# Side-chain recognition between a minibinder and an RNase A-like domain

The target was an RNase A-like domain-containing protein from Obesumbacterium proteus, or possibly one domain of it. Its binding site combined a face of β-strands with neighbouring loops, and was rich in arginine.

Target sequence: MFTLKSALISRRIINLAVFSSGIFISSMSWAVNTGPVCNNVNSPAFNATTWLQAQENVGGHTIACHIGKSDGWLQTRTATGQVSCPRVPTATTWSDAQSMWNSIRQDVIAFCAATDAGPRVSRTITLPGQATSVVGRGYSSTAPVGTFNVNGNQRAVLVYQQTGSDWFMLTTYPRQ

The starting design was a helical minibinder of 73 residues: NVPPFLQRLMNRNDELFGAYVDLMDTIRRADDAASGRIPDGDDSPSTQRRRRRAAMRARRDFLAMLAVAIADQ

Modelled complex:
Amino acid sequence: MFTLKSALISRRIINLAVFSSGIFISSMSWAVNTGPVCNNVNSPAFNATTWLQAQENVGGHTIACHIGKSDGWLQTRTATGQVSCPRVPTATTWSDAQSMWNSIRQDVIAFCAATDAGPRVSRTITLPGQATSVVGRGYSSTAPVGTFNVNGNQRAVLVYQQTGSDWFMLTTYPRQ
Amino acid sequence: NVPPFLQRLMNRNDELFGAYVDLMDTIRRADDAASGRIPDGDDSPSTQRRRRRAAMRARRDFLAMLAVAIADQ
């Protein structure tokens, strides 16, 4: 009868010590960033349009406001806004999904190898391309008024947003 | 640290948020320079002029975006 009581006490003490150690270990680590923003980013079968749609499906606006927009569309956005795209004094677009991806992929791949605590990580990056390449266009309603190019060595805004434990691209757009 | 009214505006306007991010990055770069955290160590007059121009543009862009966002409330 004494052996069963001793075994119960020993198991309770061991469980408390393991539970306490497990709590401290868990509290010292952050999970690597995951979610739609990280879909296939290291795969040779990566598709920029499919990646963008995955972001849009969970609340992103890059397709709606910043992919392949004409100069006229951008100008109208600065004058009155567009559906789902608030009025702004300067509006920009990526030329296409692939130009966007070529410009931001290094930052996205690095984000997906990192850890962050929510709910949002936002930055302006310098693009890795050439001054002679064009990756986007814009329209400014303020001086100097008119259309402009965004070149492959200029900048972009990236906004990573958390929903639950997952991350997605809320928006990205080129800028000078 | 962001005032609640600005947070609400930025939640509805990605370009206002982008202009805010650019302004904060410009402030961060100035803070790094003041603390000596510039690895290249370039404090030349031409580099200081470029930083000043970038800060002025970031502030101007943010204020322009903010003004439009307030007007469209």

The binder's second helix lay across the target's strands and reached target His61, His66 and Arg77. Its third helix ran along the target loop from Arg87 to Pro89. All structures and binding effects described here were predicted by computation, and none was measured in a laboratory. Each candidate was made from, and compared with, the best design so far, called the parent sequence.

(1) The first candidate carried M10F+N13D. Binder Met10, in the first helix, had no steady contact, while the binder's loop residue Asn13 rested on target Pro86. The mutations boosted predicted affinity and were carried forward. The binder shifted, with Asp13 still on target Pro86 and Phe10 making a backbone hydrogen bond to target Arg120. Packing against target Val88 and a salt bridge to target Arg155 were lost, so the contacts did not clearly explain the gain.

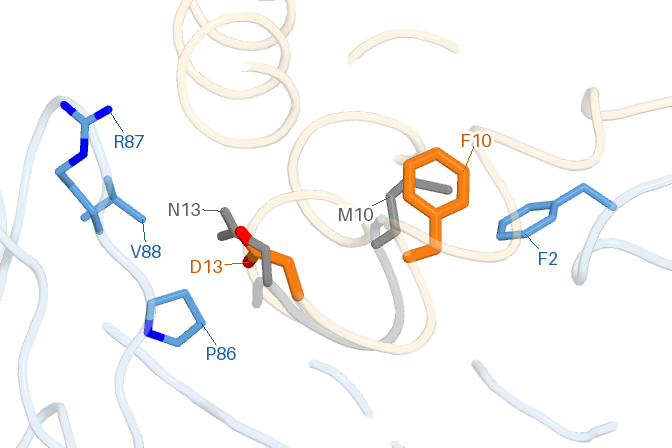
M10F+N13D near target Pro86, Arg87 and Val88, with old side chains in gray, new ones in orange and target residues in blue. Only one of the repeated predictions is pictured each time, with dashes for its possible hydrogen bonds; only those that persist from model to model count as bonds in the text.

(2) In G18A+A64E+M65I, the second helix lost Gly18, which had grazed target Ser122, Val157 and Val159. Binder Ala64 and Met65, in the third helix, had lain against target Pro89. Introducing these mutations increased modelled affinity, and the candidate became the parent sequence. Ala18 also brushed target Tyr173, Glu64 added target Thr142, and Ile65 stayed on the proline, although binder Asp13 and Asp22 lost contacts. Alanine may have steadied the helix and filled a shallow space, but its effect was not isolated.

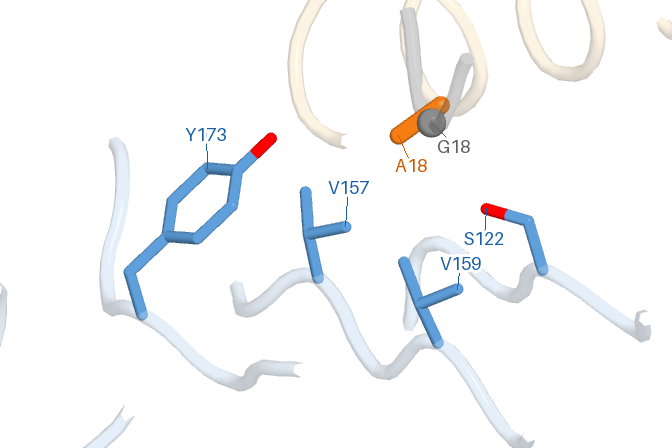
G18A beside target Ser122, Val157, Val159 and Tyr173.

(3) I65W+V68L enlarged binder Ile65, which touched target Pro89, and binder Val68, which touched target Arg87 and Pro89. Carrying both, the binder was predicted to bind about as well as the parent sequence, which was retained. Both new side chains reached target Val88, Trp65 also met target Thr90, and binder Asp22 regained polar contacts. Covering more of this loop apparently brought no net benefit.

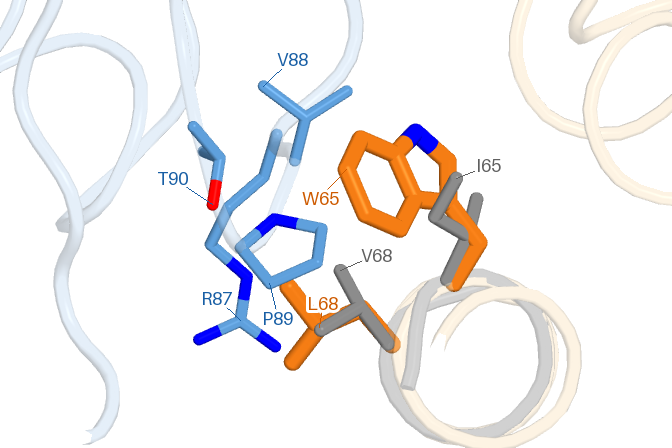
I65W+V68L beside target Arg87, Val88, Pro89 and Thr90.

(4) D14S+A18N altered the second helix. Binder Asp14 had hydrogen-bonded to target His61 and leaned on target Leu170 and Thr171, while Ala18 skimmed the target's strands. The mutations severely compromised predicted affinity, and no reliable binding arrangement emerged. Serine may have been too short to reach the histidine, or asparagine too large and polar for the alanine's space.

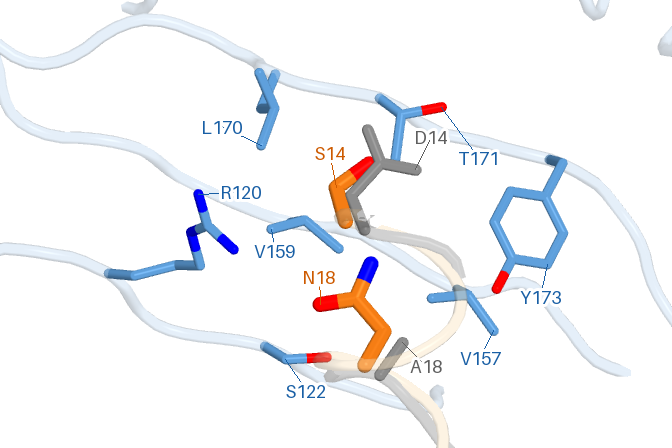
D14S+A18N laid onto the parent's pose, near target Val157, Val159, Leu170 and Thr171.

(5) A18V+E64V replaced binder Ala18, lying lightly against the target's strands, and Glu64, which touched target Pro89 and Thr142. Introducing the valines greatly decreased computed affinity, and the binder could not be placed with confidence. A β-branched side chain at position 18 plausibly held the helix away from the strands, though the other mutation may have contributed.

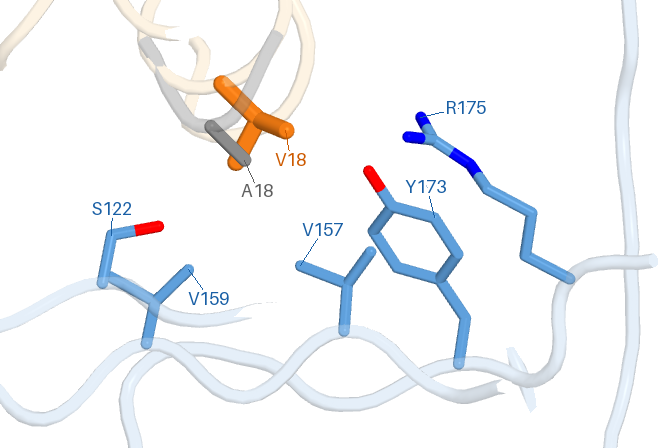
A18V beside target Ser122, Val157, Val159 and Tyr173.

(6) R12P+R60F exchanged binder Arg12, which grazed target Pro86 from the first helix, and Arg60, a third-helix residue without a steady partner. With these mutations, the design was expected to be a far weaker binder than the parent sequence. It docked differently, with Pro12 against target Thr171 and making a backbone hydrogen bond to target Tyr173, while Phe60 found no lasting contact. Proline lacks an amide hydrogen and may have distorted the backbone leading toward the second helix.

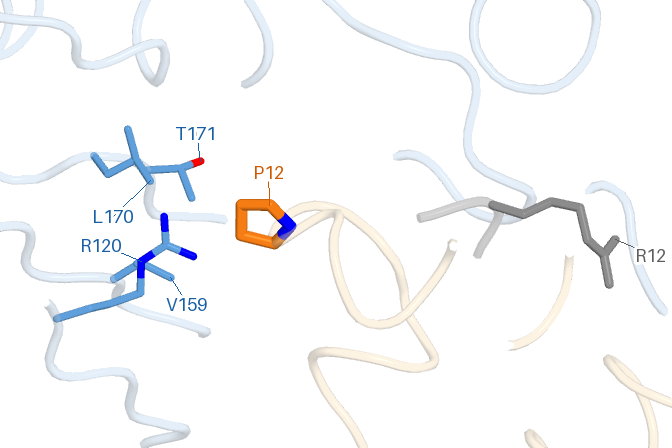
R12P with the old binder laid onto the new pose, near target Arg120, Val159, Leu170 and Thr171.

(7) D14Y+E15M replaced adjacent acids. Binder Asp14 had engaged target His61, while Glu15 had hydrogen-bonded to target His66, paired with target Arg77 and rested on target Tyr173. The mutations sharply compromised modelled affinity, leaving no dependable pose. Neither replacement offered a carboxylate, so the polar network was probably lost, and tyrosine may also have crowded the site.

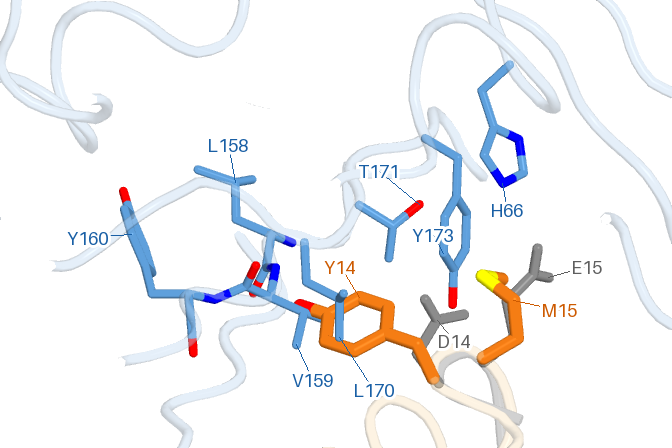
D14Y+E15M laid onto the parent's pose, near target His66, Leu170, Thr171 and Tyr173.

(8) F10L+F17H+A18V changed binder Phe10, with its backbone bond to target Arg120, and Phe17, which lay on target Arg120, Ser122 and Val159, along with the strand-facing Ala18. Introducing them decreased predicted affinity by a wide margin, and the complex became ill defined. Valine at position 18 was again a suspect, although histidine may also have been a poor substitute for the larger, nonpolar phenyl ring.

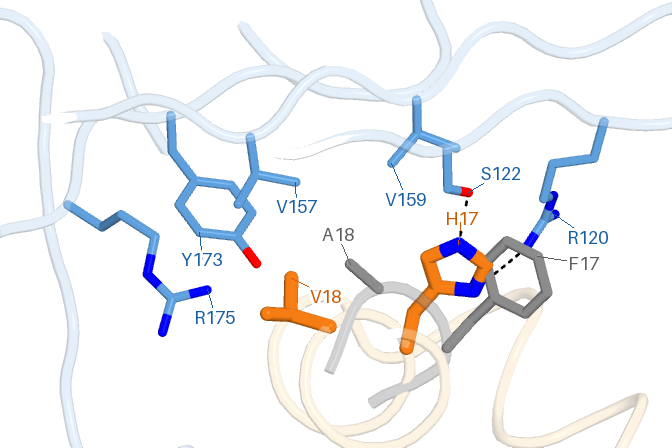
F17H+A18V near target Arg120, Ser122, Val157 and Val159.

(9) F10Y+D72N added a hydroxyl to binder Phe10, by target Arg120, and neutralized Asp72, which lay against target Arg87 in a salt bridge at the end of the third helix. Carrying this pair, the binder was predicted to be much weaker than the parent sequence. No convincing pose was found. Loss of the charge pair was a reasonable explanation, but could not be separated from the effect of tyrosine.

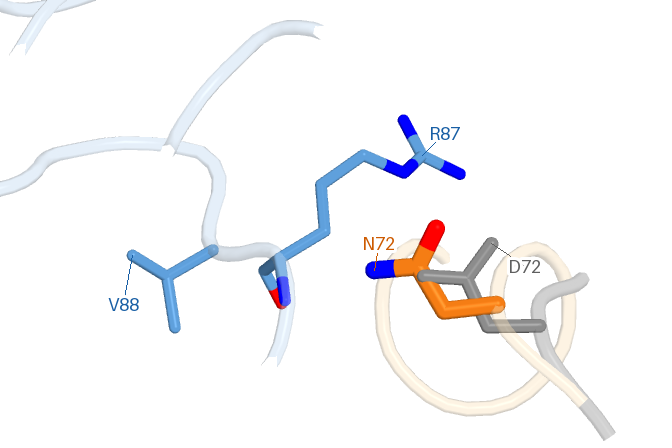
D72N laid onto the parent's pose, beside target Arg87 and Val88.

(10) F5L+F10M+I65F involved binder Phe5, a first-helix residue with no steady target contact, Phe10 by target Arg120, and Ile65 on target Pro89. The mutations greatly compromised computed affinity, and the binder's placement became uncertain. The contacts gave no clear reason, since position 65 had accepted the larger tryptophan. Removing both phenylalanines from the first helix may have disturbed the binder's own packing.

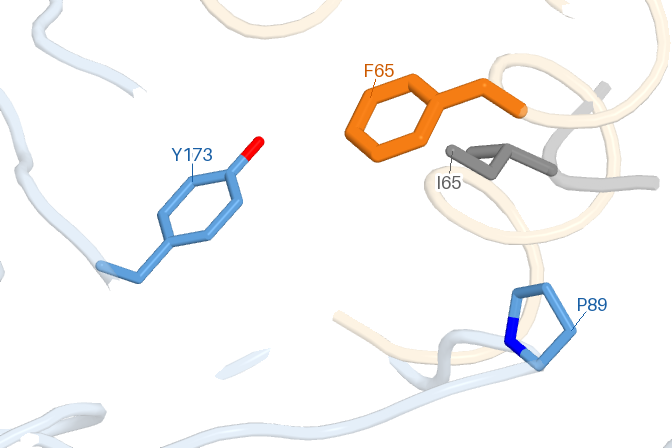
I65F laid onto the parent's pose, beside target Pro89 and Tyr173.

(11) E15I+F17L+E64S replaced binder Glu15, the partner of target His66 and Arg77, together with Phe17 on the target's strands and Glu64 on target Pro89 and Thr142. Introducing these mutations steeply decreased expected affinity, and no trustworthy complex resulted. Isoleucine could not reproduce the glutamate's polar bonds, a likely cost to which loss of the flat aromatic ring may have added.

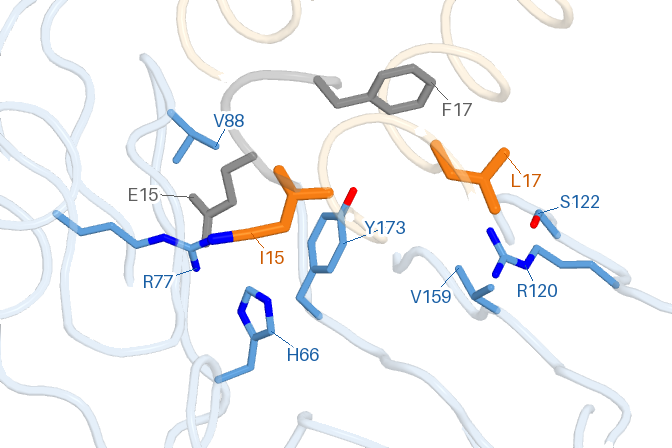
E15I+F17L near target His66, Arg77, Arg120 and Ser122.

(12) D43N+D61E changed Asp43, in a binder loop without steady target contact, and Asp61, which formed a salt bridge from the third helix to target Arg175. Carrying them, the design was predicted to be a stronger binder than the parent sequence, and replaced it. Glu61 kept the bridge, and Asn43 remained unengaged. The longer acid may have met the arginine more comfortably, and glutamate generally suits helices better, but neither mutation was tested alone.

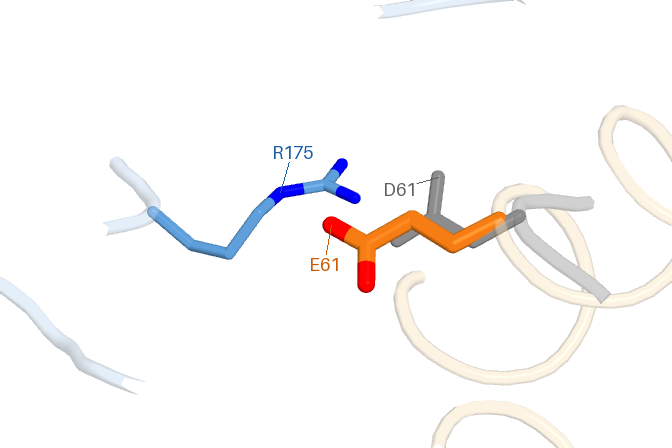
D61E beside target Arg175.

(13) In R12E+F17Y+A71V, binder Arg12 and Ala71 had only brushed target Pro86 and Arg87, respectively, whereas Phe17 had rested on target Arg120 and Ser122. The mutations heavily compromised predicted affinity. The binder shifted, none of the new residues held a steady contact, and binder Arg57 no longer lay against target Arg155. The tyrosine hydroxyl may have fitted poorly against the strands, although the charge reversal at position 12 was another possible cause.

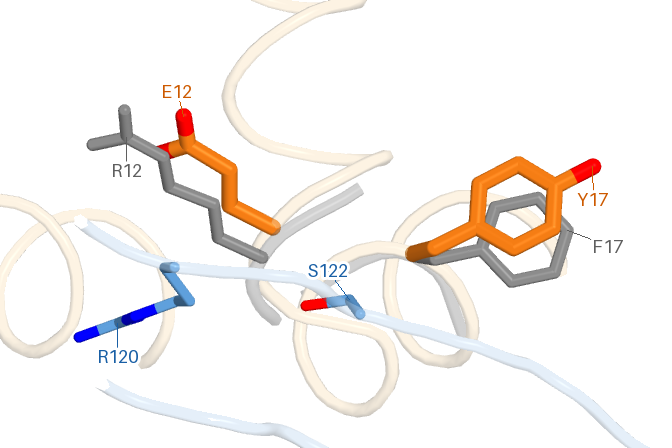
R12E+F17Y with the old binder laid onto the new pose, near target Arg120 and Ser122.

(14) Q7R+E64R+D72S replaced binder Gln7, unengaged in the first helix, Glu64 on target Pro89 and Thr142, and Asp72, paired with target Arg87. Introducing them greatly decreased modelled affinity, with no well-defined pose remaining. Removing acids while adding arginines probably made the binder less complementary to a positively charged site.

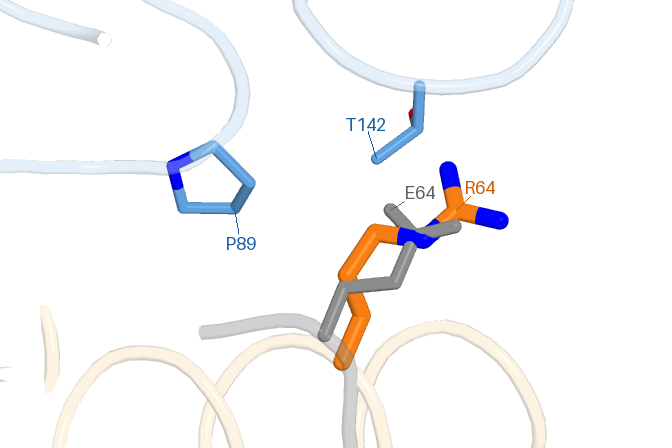
E64R laid onto the parent's pose, beside target Pro89 and Thr142.

(15) F10M+R51K restored methionine in place of binder Phe10, by then only grazing target Arg120, and changed Arg51, which had no steady contact from the third helix. With this pair, the binder was expected to differ little from the parent sequence, which was kept. Met10 grazed the same arginine, and Lys51 stayed free of the target. An aromatic ring at position 10 therefore seemed dispensable in this background.

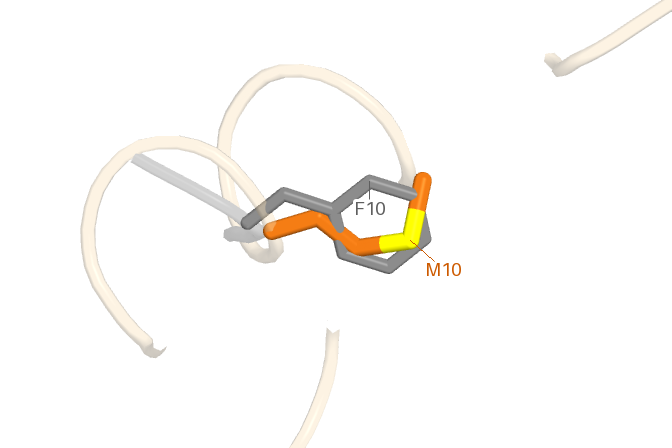
F10M, with no target residue close enough to be drawn.

(16) D14E+E64A lengthened binder Asp14, the partner of target His61, and trimmed Glu64, which touched target Pro89 and Thr142. The mutations spared predicted affinity, and the parent sequence stood. Glu14 preserved the aspartate's contacts and also lay against the histidine, while Ala64 kept only the proline. Binder Asp22 gained a hydrogen bond to target Thr124, and binder Glu15 lost touch with target Val88. Unless opposing effects cancelled, position 14 accepted either acid and position 64 needed no charge.

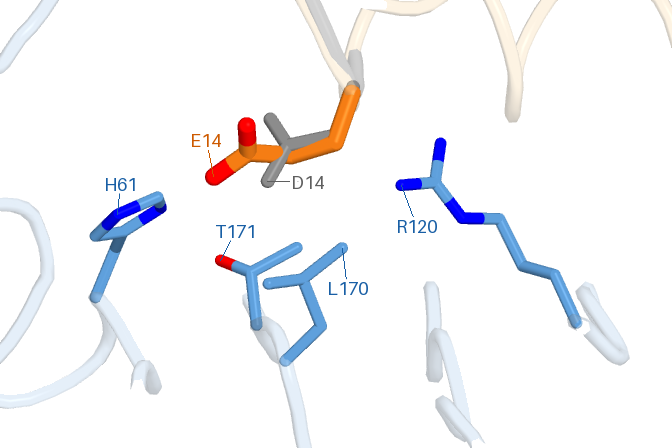
D14E near target His61, Arg120, Leu170 and Thr171.

(17) E15D+R57M shortened binder Glu15, which engaged target His66, Arg77, Val88 and Tyr173, and replaced Arg57, which sat against the like-charged target Arg155. Introducing the pair drastically decreased computed affinity, and no secure placement was found. Since methionine should have eased the repulsion, the likelier cause was that aspartate fell short of its partners, though lost packing at position 57 could not be excluded.

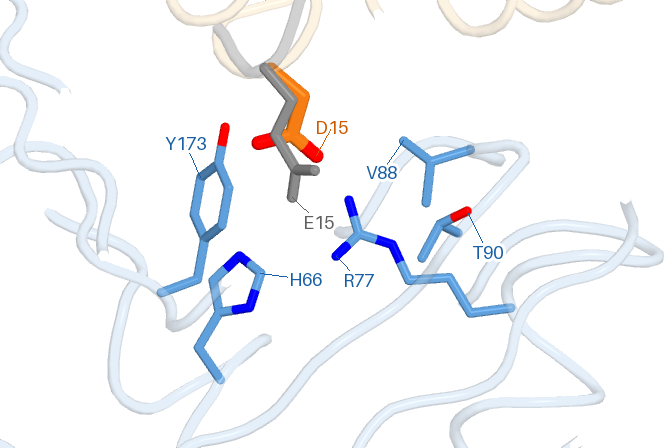
E15D laid onto the parent's pose, near target His66, Arg77, Val88 and Tyr173.

(18) D14L+E15W put hydrophobic side chains in place of the binder acids that engaged target His61, His66 and Arg77. Carrying them, the binder was predicted to be far weaker than the parent sequence and had no reliable pose. As in candidate 7, bulk apparently could not substitute for hydrogen bonds and charge pairing.

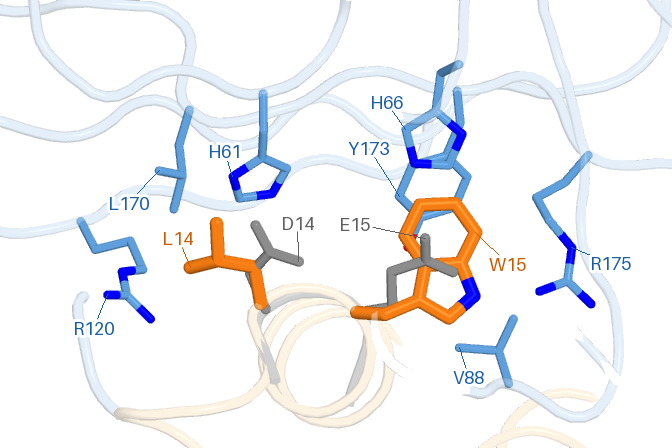
D14L+E15W laid onto the parent's pose, near target His61, His66, Leu170 and Tyr173.

The best design was candidate 12, which carried M10F+N13D+G18A+D43N+D61E+A64E+M65I relative to the start. It was predicted to bind far better than the starting design, through a confidently modelled interface.

Final sequence: NVPPFLQRLFNRDDELFAAYVDLMDTIRRADDAASGRIPDGDNSPSTQRRRRRAAMRARREFLEILAVAIADQ

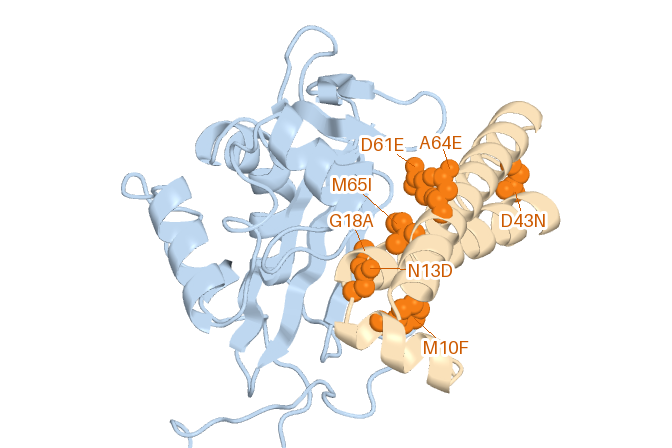
The final complex, with the target in pale blue, the binder in pale orange and side chains that differ from the start as orange spheres.

The predictions favored a binder whose second helix brought acids to the target's histidines and Arg77. Binder position 14 took aspartate or glutamate against target His61, whereas position 15 appeared to need the full reach of glutamate. Against the target's strands, phenylalanine was favored at binder position 17 and a small alanine at 18. On the third helix, the favored arrangement paired binder Glu61 with target Arg175 and binder Asp72 with target Arg87, while nonpolar side chains at 65 and 68 covered target Pro89 and gained nothing evident from enlargement.

The changes to avoid were loss of the acids at binder positions 14, 15 and 72, shortening at 15, replacement of Phe17, anything larger than alanine at 18, proline at 12, and added positive charge. Because every candidate combined mutations, these preferences remained inferences about individual positions.